The target is a DUF6303 family protein from Streptomyces, possibly a single domain of it.

Target sequence: MTYEARMVTRFTGLWSLYIVTDSQWVSDWPAFDFARASAPNWAERMEALASLGYEPVNPEADWEWLELSEPDDYRVRLLARFPVQPLTSGAES

Starting binder sequence: NKKKKTLKEVLKEIKGIKVKSSKEALKALKKLFKDVDVKSVKDLILQFEYIYDELSKKNPGVNFSGVQEELKKAIEEVVEEYIKENQ

Predicted structure:
């Protein structure tokens, strides 16, 4: 099952990562608060995903970055998107 | 009485919305958020941020810079109303 991980600053300016799921309530979506203004690096993102029970669909792919604010105020909110899937540990022989 | 919409229904409405100014964007956000079903103050805040992000993505190039502080105030007002209605 493929889900979309998103990483964005909240209106507080602090970074947060969440998984877009099928729930109609965003408060039910798995989320990890980095609680800082600096963007998490790749390793920090992977640790956050794992803590939520997720892994990349394609670990070689890059996150897609989008700008969310208009440029005329010289401030830009960034949103990153990345396909993820639940961690699996089942191996049959 | 008021009929609440699911988040998915609100997101479908966003696909049909085109706003040309920050004032139009603010009005659209307030209307969309008023109709969405939420289950708590935490959910209300998180859904507002998510809806704002989706509208911003749908309307690239629209100036939202003058609206961010007004949006924070609007969130506070909606939260206060939600708490009063659910006391």
């Amino acid at each position: 099952m493929t889900y979309e991980a998103r990483m964005v600053t909240r209106f507080t300016g602090l970074w947060s990562l969440y998984i877009v799921t099928d729930s109609q309530w965003v408060s039910d979506w798995p989320a990890f608060d980095f609680a800082r203004a600096s963007a998490p690096n790749w390793a920090e993102r992977m640790e956050a995903l794992a803590s939520l029970g997720y892994e990349p669909v394609n670990p070689e792919a890059d996150w897609e970055w989008l700008e969310l604010s208009e440029p005329d105020d010289y401030r830009v909110r960034l949103l990153a998107r990345f396909p993820v899937q639940p961690l699996t540990s089942g191996a049959e022989s | 009485n008021k009929k609440k919409k699911t988040l998915k229904e609100v997101l479908k409405e966003i696909k049909g919305i085109k706003v040309k100014s920050s004032k139009e964007a603010l009005k659209a956000l307030k209307k969309l958020f008023k109709d969405v079903d939420v289950k708590s103050v935490k959910d209300l805040i998180l859904q507002f941020e998510y809806i704002y992000d989706e509208l911003s993505k749908k309307n690239p190039g629209v100036n939202f810079s003058g609206v961010q502080e007004e949006l924070k105030k609007a969130i506070e007002e909606v939260v206060e109303e939600y708490i009063k209605e659910n006391q």

All structures and outcomes here were computed, with each mutation's effect inferred from a predicted interface rather than measured.

## Round 1: L7Q/Q47F/E54W

L7Q/Q47F/E54W was predicted to impair binding severely relative to the starting design. Originally, binder Leu7 rested against target Trp29, binder Gln47 hydrogen-bonded to the target's Gln24 backbone, and binder Glu54 paired with target Arg6. The mutations removed a hydrophobic side chain and two polar ones together. The variant could not be placed reliably, so its new contacts were unknown.

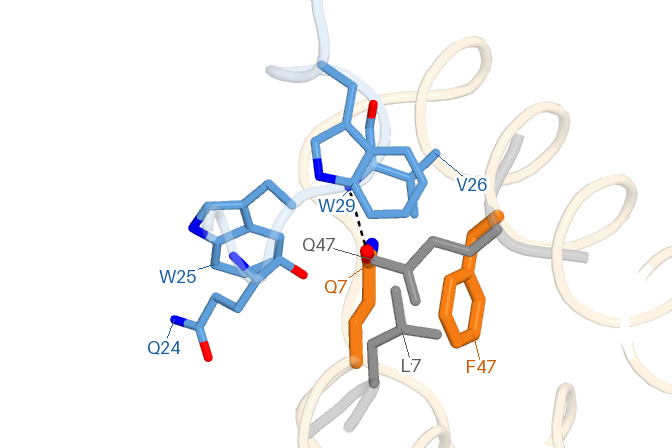
L7Q and Q47F near target Gln24, Val26 and Trp29, with old side chains gray, new ones orange and target residues blue. Each close-up shows one of several predicted models, with close polar atoms joined by dashes; some don't hold up in repeat predictions, and the text doesn't count them.

## Round 2: D43E/E49R

With D43E/E49R, expected affinity fell sharply. Binder Asp43 had hydrogen-bonded to target Ser27 and the backbone of Val26 and Ser27, a geometry that longer glutamate might not reproduce. Binder Glu49 had formed a salt bridge with target Arg10, which arginine would tend to repel. Either could explain the uncertain placement.

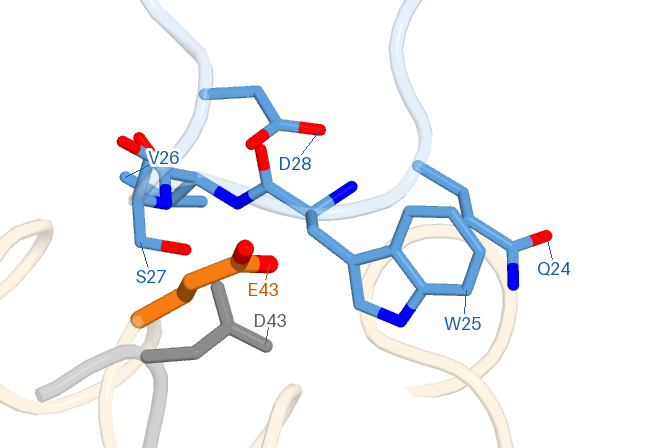
D43E overlaid on the earlier pose, beside target Val26 and Ser27.

## Round 3: L46I/Q47H

L46I/Q47H was expected to reduce affinity greatly. Binder Leu46 and Gln47 had both touched target Val26. Isoleucine branches closer to the backbone than leucine, and histidine is stiffer than glutamine, so this patch may be sensitive to shape. No dependable complex emerged to confirm that.

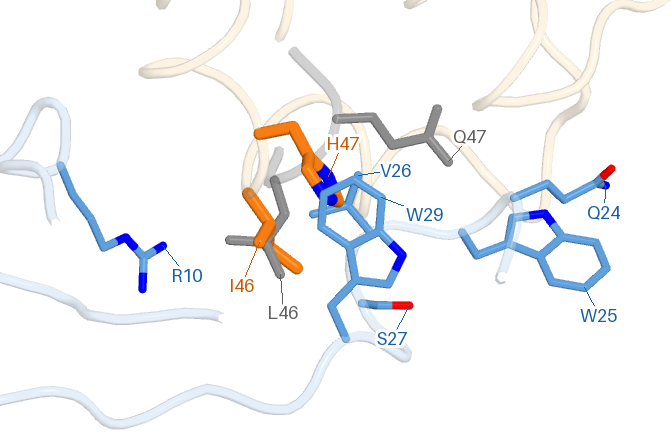
L46I and Q47H overlaid on the earlier pose, near target Gln24, Val26 and Ser27.

## Round 4: E54D/N63K/S65N

Predicted binding suffered badly under E54D/N63K/S65N. Aspartate shortened the binder's reach toward target Arg6. The binder loop also changed where Asn63 had hydrogen-bonded to target Asp72 and Ser65 had touched target Asp73. Lysine might seem suited to that acidic patch, but the binder's position became unresolved.

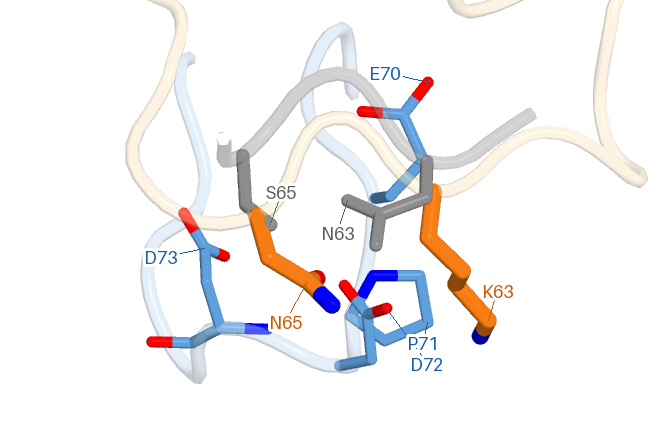
S65N and N63K overlaid on the earlier pose, near target Asp72 and Asp73.

## Round 5: L7F/Y52W

L7F/Y52W was predicted to impair binding heavily. Binder Leu7 and Tyr52 had lain against target Trp29 and Phe11, respectively. Larger aromatic rings can bury more surface but need room, and crowding may explain why no trustworthy arrangement was found.

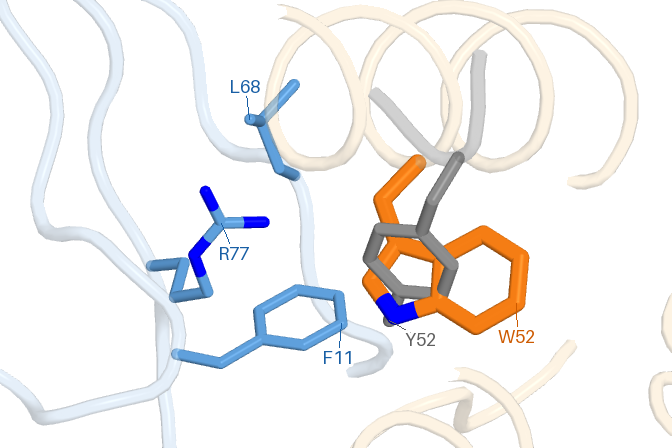
Y52W overlaid on the earlier pose, near target Phe11, Leu68 and Arg77.

## Round 6: K39F/V62H/S65H

A large drop in expected affinity followed K39F/V62H/S65H. Binder Lys39 had leaned on target Trp25 while pairing with Asp28, and phenylalanine could offer only the nonpolar half of that interaction. The histidines replaced binder Val62, which had no steady contact, and Ser65, beside target Asp73. The docking was too uncertain to interpret.

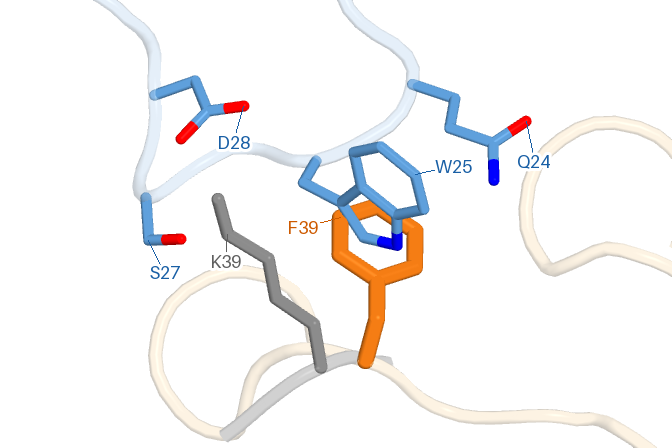
K39F overlaid on the earlier pose, beside target Trp25 and Asp28.

## Round 7: E54K/K57E

E54K/K57E was predicted to improve binding and became the running best. Binder Lys57 had sat near two like charges, target Arg6 and Arg81. Glu57 formed salt bridges with both and touched target Leu79 instead of Leu66 and Leu68. Binder Lys54, meanwhile, traded a salt bridge with target Arg6 for a like-charge encounter. The gain at 57 plausibly outweighed that cost, though neither mutation was tested alone.

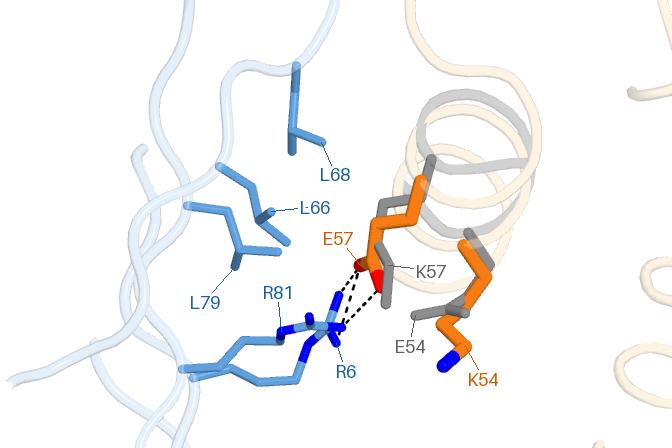
K57E and E54K near target Arg6, Leu79 and Arg81.

## Round 8: Y50L/G66H/Q68R

Against the new running best, Y50L/G66H/Q68R was expected to reduce affinity markedly. Binder Leu50 retained tyrosine's contacts with target Tyr18 and Trp29 but missed Arg6, suggesting that the ring's reach mattered. Binder His66 found no steady partner, and Arg68 lost glutamine's contact with target Pro71, only grazing Phe11.

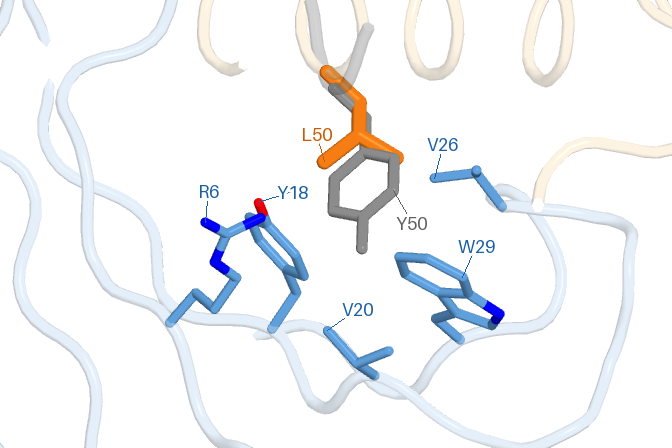
Y50L among target Arg6, Tyr18 and Trp29.

## Round 9: Y50I/F64Y

Y50I/F64Y was predicted to impair binding substantially. Binder Ile50 touched target Tyr18, Val26 and Trp29 but, like leucine, missed Arg6. Binder Glu57 lost its salt bridge to that arginine, and Tyr64 lost phenylalanine's contacts with target Ser69. Hydrophobicity alone seemed insufficient at position 50.

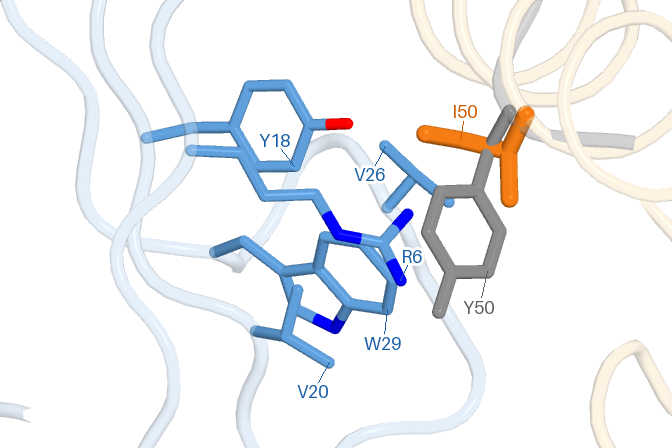
Y50I among target Arg6, Tyr18, Val26 and Trp29.

## Round 10: V38A/K72E

V38A/K72E was expected to enhance affinity and was carried forward. Binder Ala38 only brushed target Trp25, as valine had, and binder position 72 still lacked a steady contact. Elsewhere, binder residues 66 to 68 gained backbone hydrogen bonds with target Pro71, while binder Gln47 lost its bond to target Gln24 and binder Phe48 left target Phe11. The benefit therefore looked indirect, perhaps from a shift in seating.

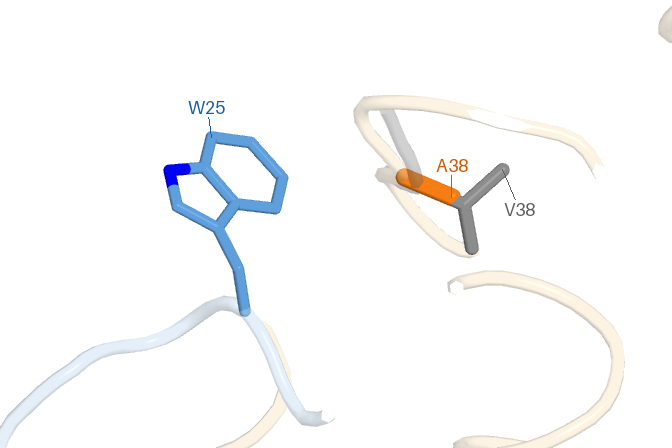
V38A beside target Trp25.

## Round 11: D37K/S56V/E69S

D37K/S56V/E69S left predicted binding essentially unchanged and was not kept. Binder Lys37 and Val56 still touched target Trp25 and Leu68, respectively, but lost hydrogen bonds to target Gln24 and the Ser69 backbone. Binder position 69 had no steady partner either way. Those bonds appeared dispensable, perhaps because water could replace them.

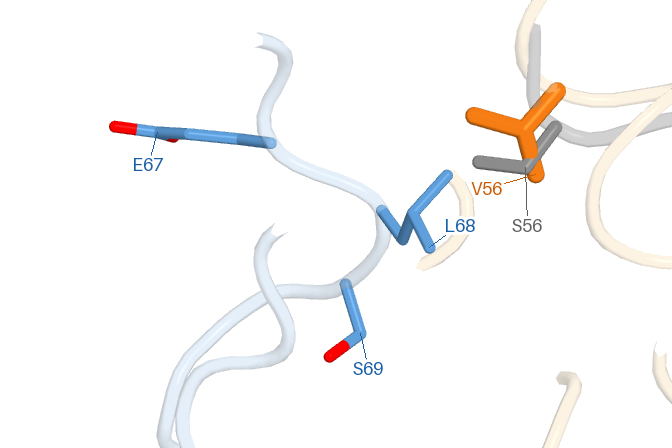
S56V beside target Leu68 and Ser69.

## Round 12: A38V/Q68L

A38V/Q68L was predicted to impair binding. Binder Leu68 stayed against target Pro71 and Asp72 but lost the backbone hydrogen bond to Pro71. With valine back at 38, binder Gln47 and Phe48 regained the contacts lost in round 10, evidently without compensating. Either mutation could have been responsible.

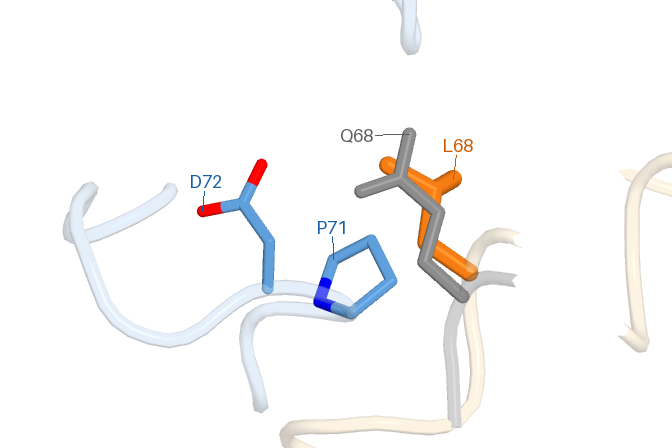
Q68L beside target Pro71 and Asp72.

## Round 13: K39W/E49A

Expected affinity dropped steeply with K39W/E49A. Neither replacement could maintain the salt bridges from binder Lys39 to target Asp28 and from binder Glu49 to target Arg10. The complex could not be modelled with confidence, as in the earlier rounds that altered either residue, suggesting that these charge pairs helped to position the binder.

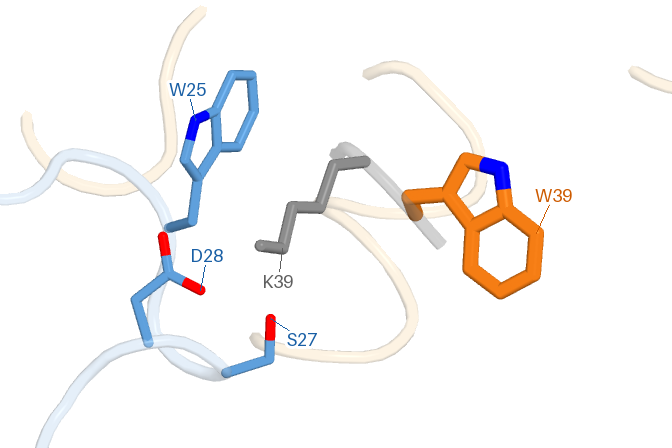
K39W overlaid on the earlier pose, beside target Trp25 and Asp28.

## Round 14: T6K/V10I/F64Y

T6K/V10I/F64Y was predicted to improve binding and became the running best. Binder Lys6 settled against target Gln24, which threonine had scarcely reached, possibly thanks to its longer chain. Binder Ile10 made no steady contact, and Tyr64 stayed against target Ser69. Backbone bonds from binder Val67 and Gln68 to target Pro71 disappeared, so they were apparently not essential. F64Y's presence here also pointed toward Y50I as the likelier problem in round 9.

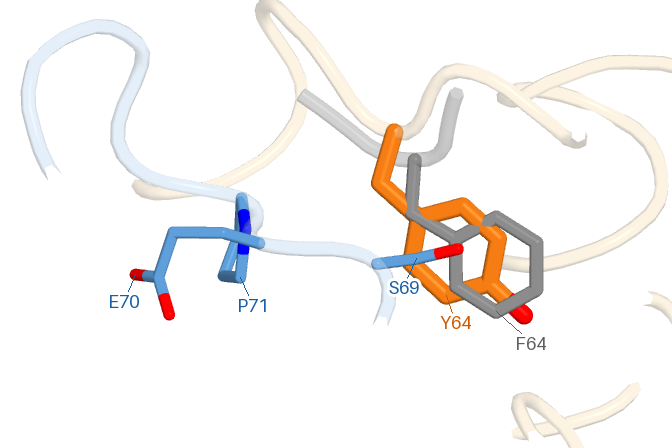
F64Y near target Ser69, Glu70 and Pro71.

## Round 15: K3P/G61K

K3P/G61K made little difference to expected affinity and was set aside. Neither binder loop position engaged the target steadily, before or after. Elsewhere, binder Leu46 and Ile75 gained contacts with target Arg10 and Phe11, while binder Tyr52 and Ser56 lost contacts with target Ser69, changes that may have offset each other.

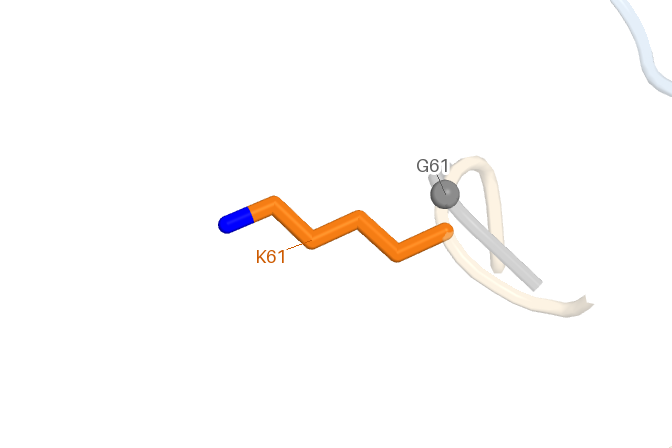
G61K, with no target residue close enough to draw.

## Round 16: I14V/L55F/E69K

Predicted binding stayed about level with I14V/L55F/E69K, so the running best stood. None of these binder positions made steady target contacts, which may explain their tolerance of changed size or charge. Contacts with target Ser69 were again lost, while others formed with target Leu66 and Leu68.

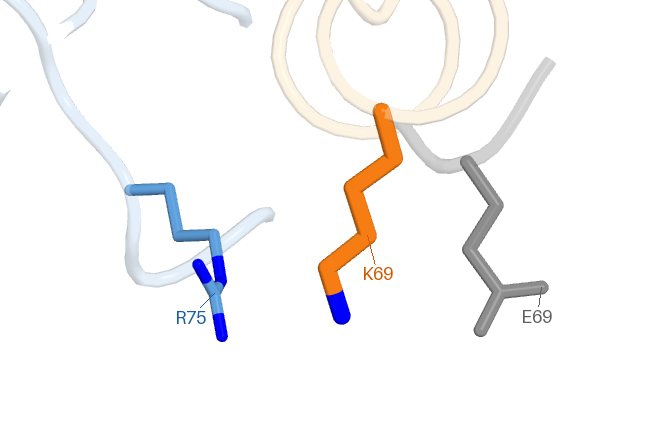
E69K near target Arg75, with the old binder overlaid on the new pose.

## Round 17: L46P/V67A

L46P/V67A was expected to reduce affinity considerably. Binder Pro46 kept leucine's contact with target Val26 but lost Ser27. Proline also lacks a backbone amide hydrogen and may have distorted the binder's third helix, which carried much of the interface. Binder Ala67 gave up valine's faint contact with target Pro71.

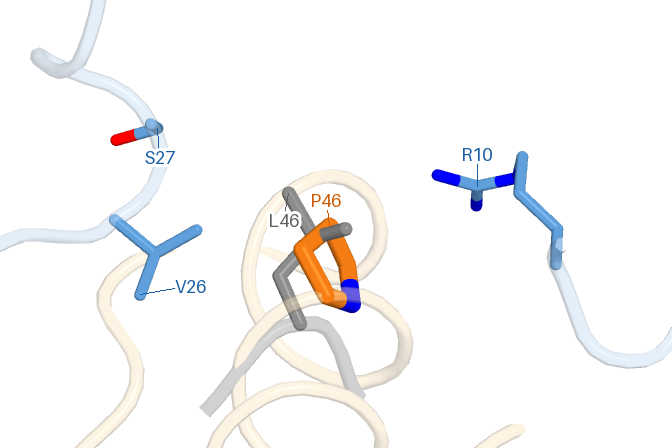
L46P near target Arg10, Val26 and Ser27.

## Round 18: A38T/Q47N

A38T/Q47N was predicted to impair binding greatly, leaving no reliable placement. Binder Ala38 had skimmed target Trp25, and threonine added a branched, polar group there. Binder Gln47 had rested on target Val26, which shorter asparagine might not reach. Every replacement of Gln47 had now fared badly, though always alongside other mutations.

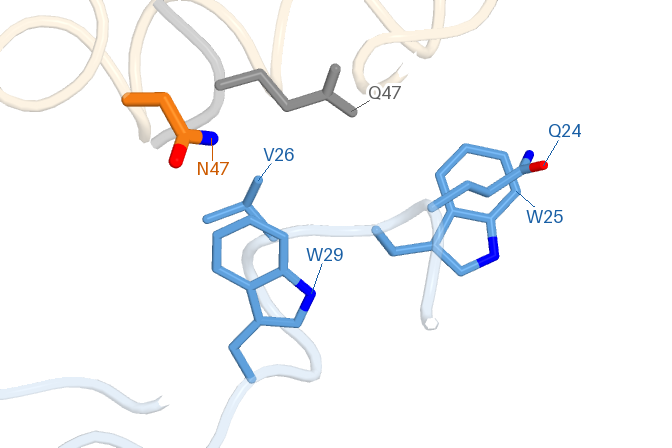
Q47N overlaid on the earlier pose, near target Gln24 and Val26.

## Round 19: S40T/D53Y

S40T/D53Y brought a large loss of expected affinity. Binder Ser40 had only just reached target Ser27, whereas binder Asp53 had touched target Leu68 and paired with Arg77. Replacing that charge with a bulky ring seemed the likelier cause, but the variant's orientation was too uncertain to tell.

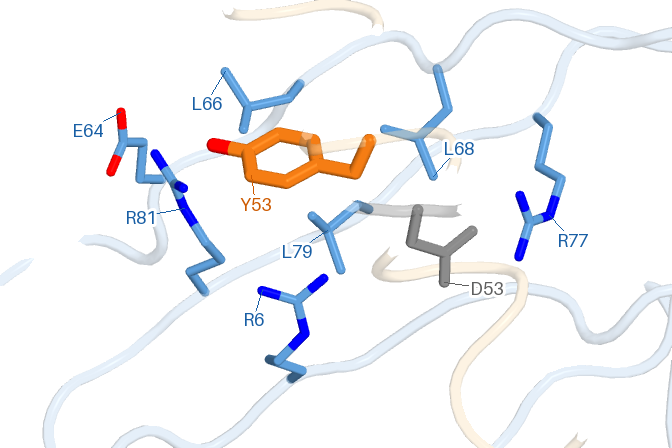
D53Y overlaid on the earlier pose, near target Leu68 and Arg77.

## What the predictions favor

The best design came from round 14 and carried T6K/V10I/V38A/E54K/K57E/F64Y/K72E. Its interface was confidently modelled, and it was predicted to bind far better than the start.

Final binder sequence: NKKKKKLKEILKEIKGIKVKSSKEALKALKKLFKDVDAKSVKDLILQFEYIYDKLSEKNPGVNYSGVQEELEKAIEEVVEEYIKENQ

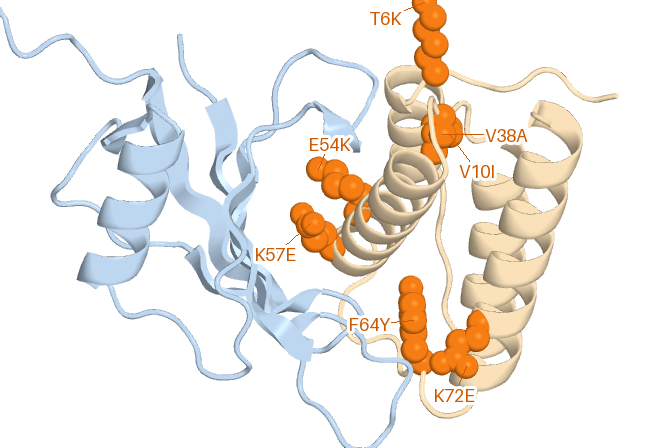
The final complex, with the target pale blue, the binder pale orange and side chains that differ from the start as orange spheres.

The predictions favored acidic side chains along the binder's third helix, facing the target's arginines: Glu49 for Arg10, Asp53 for Arg77, and Glu57 for Arg6 and Arg81. Binder Lys54 near target Arg6 was a tolerated exception. Binder Lys39 supplied a positive charge for target Asp28, and short Asp43 hydrogen-bonded to target Val26 and Ser27.

Close fit appeared to matter as well. The favored design placed aromatic Tyr50 among target Arg6, Tyr18, Val20 and Trp29, and Tyr52 against target Phe11. Binder Leu7 met target Trp29, while binder Leu46 and Gln47 covered target Val26.

Because mutations always came in groups, these preferences remained inferences. The predictions argued against removing the salt bridges at binder positions 39, 49 and 53, replacing Tyr50 with an aliphatic residue, enlarging Leu7 and Tyr52 together, reshaping positions 43, 46 and 47, or putting proline within the interface helix.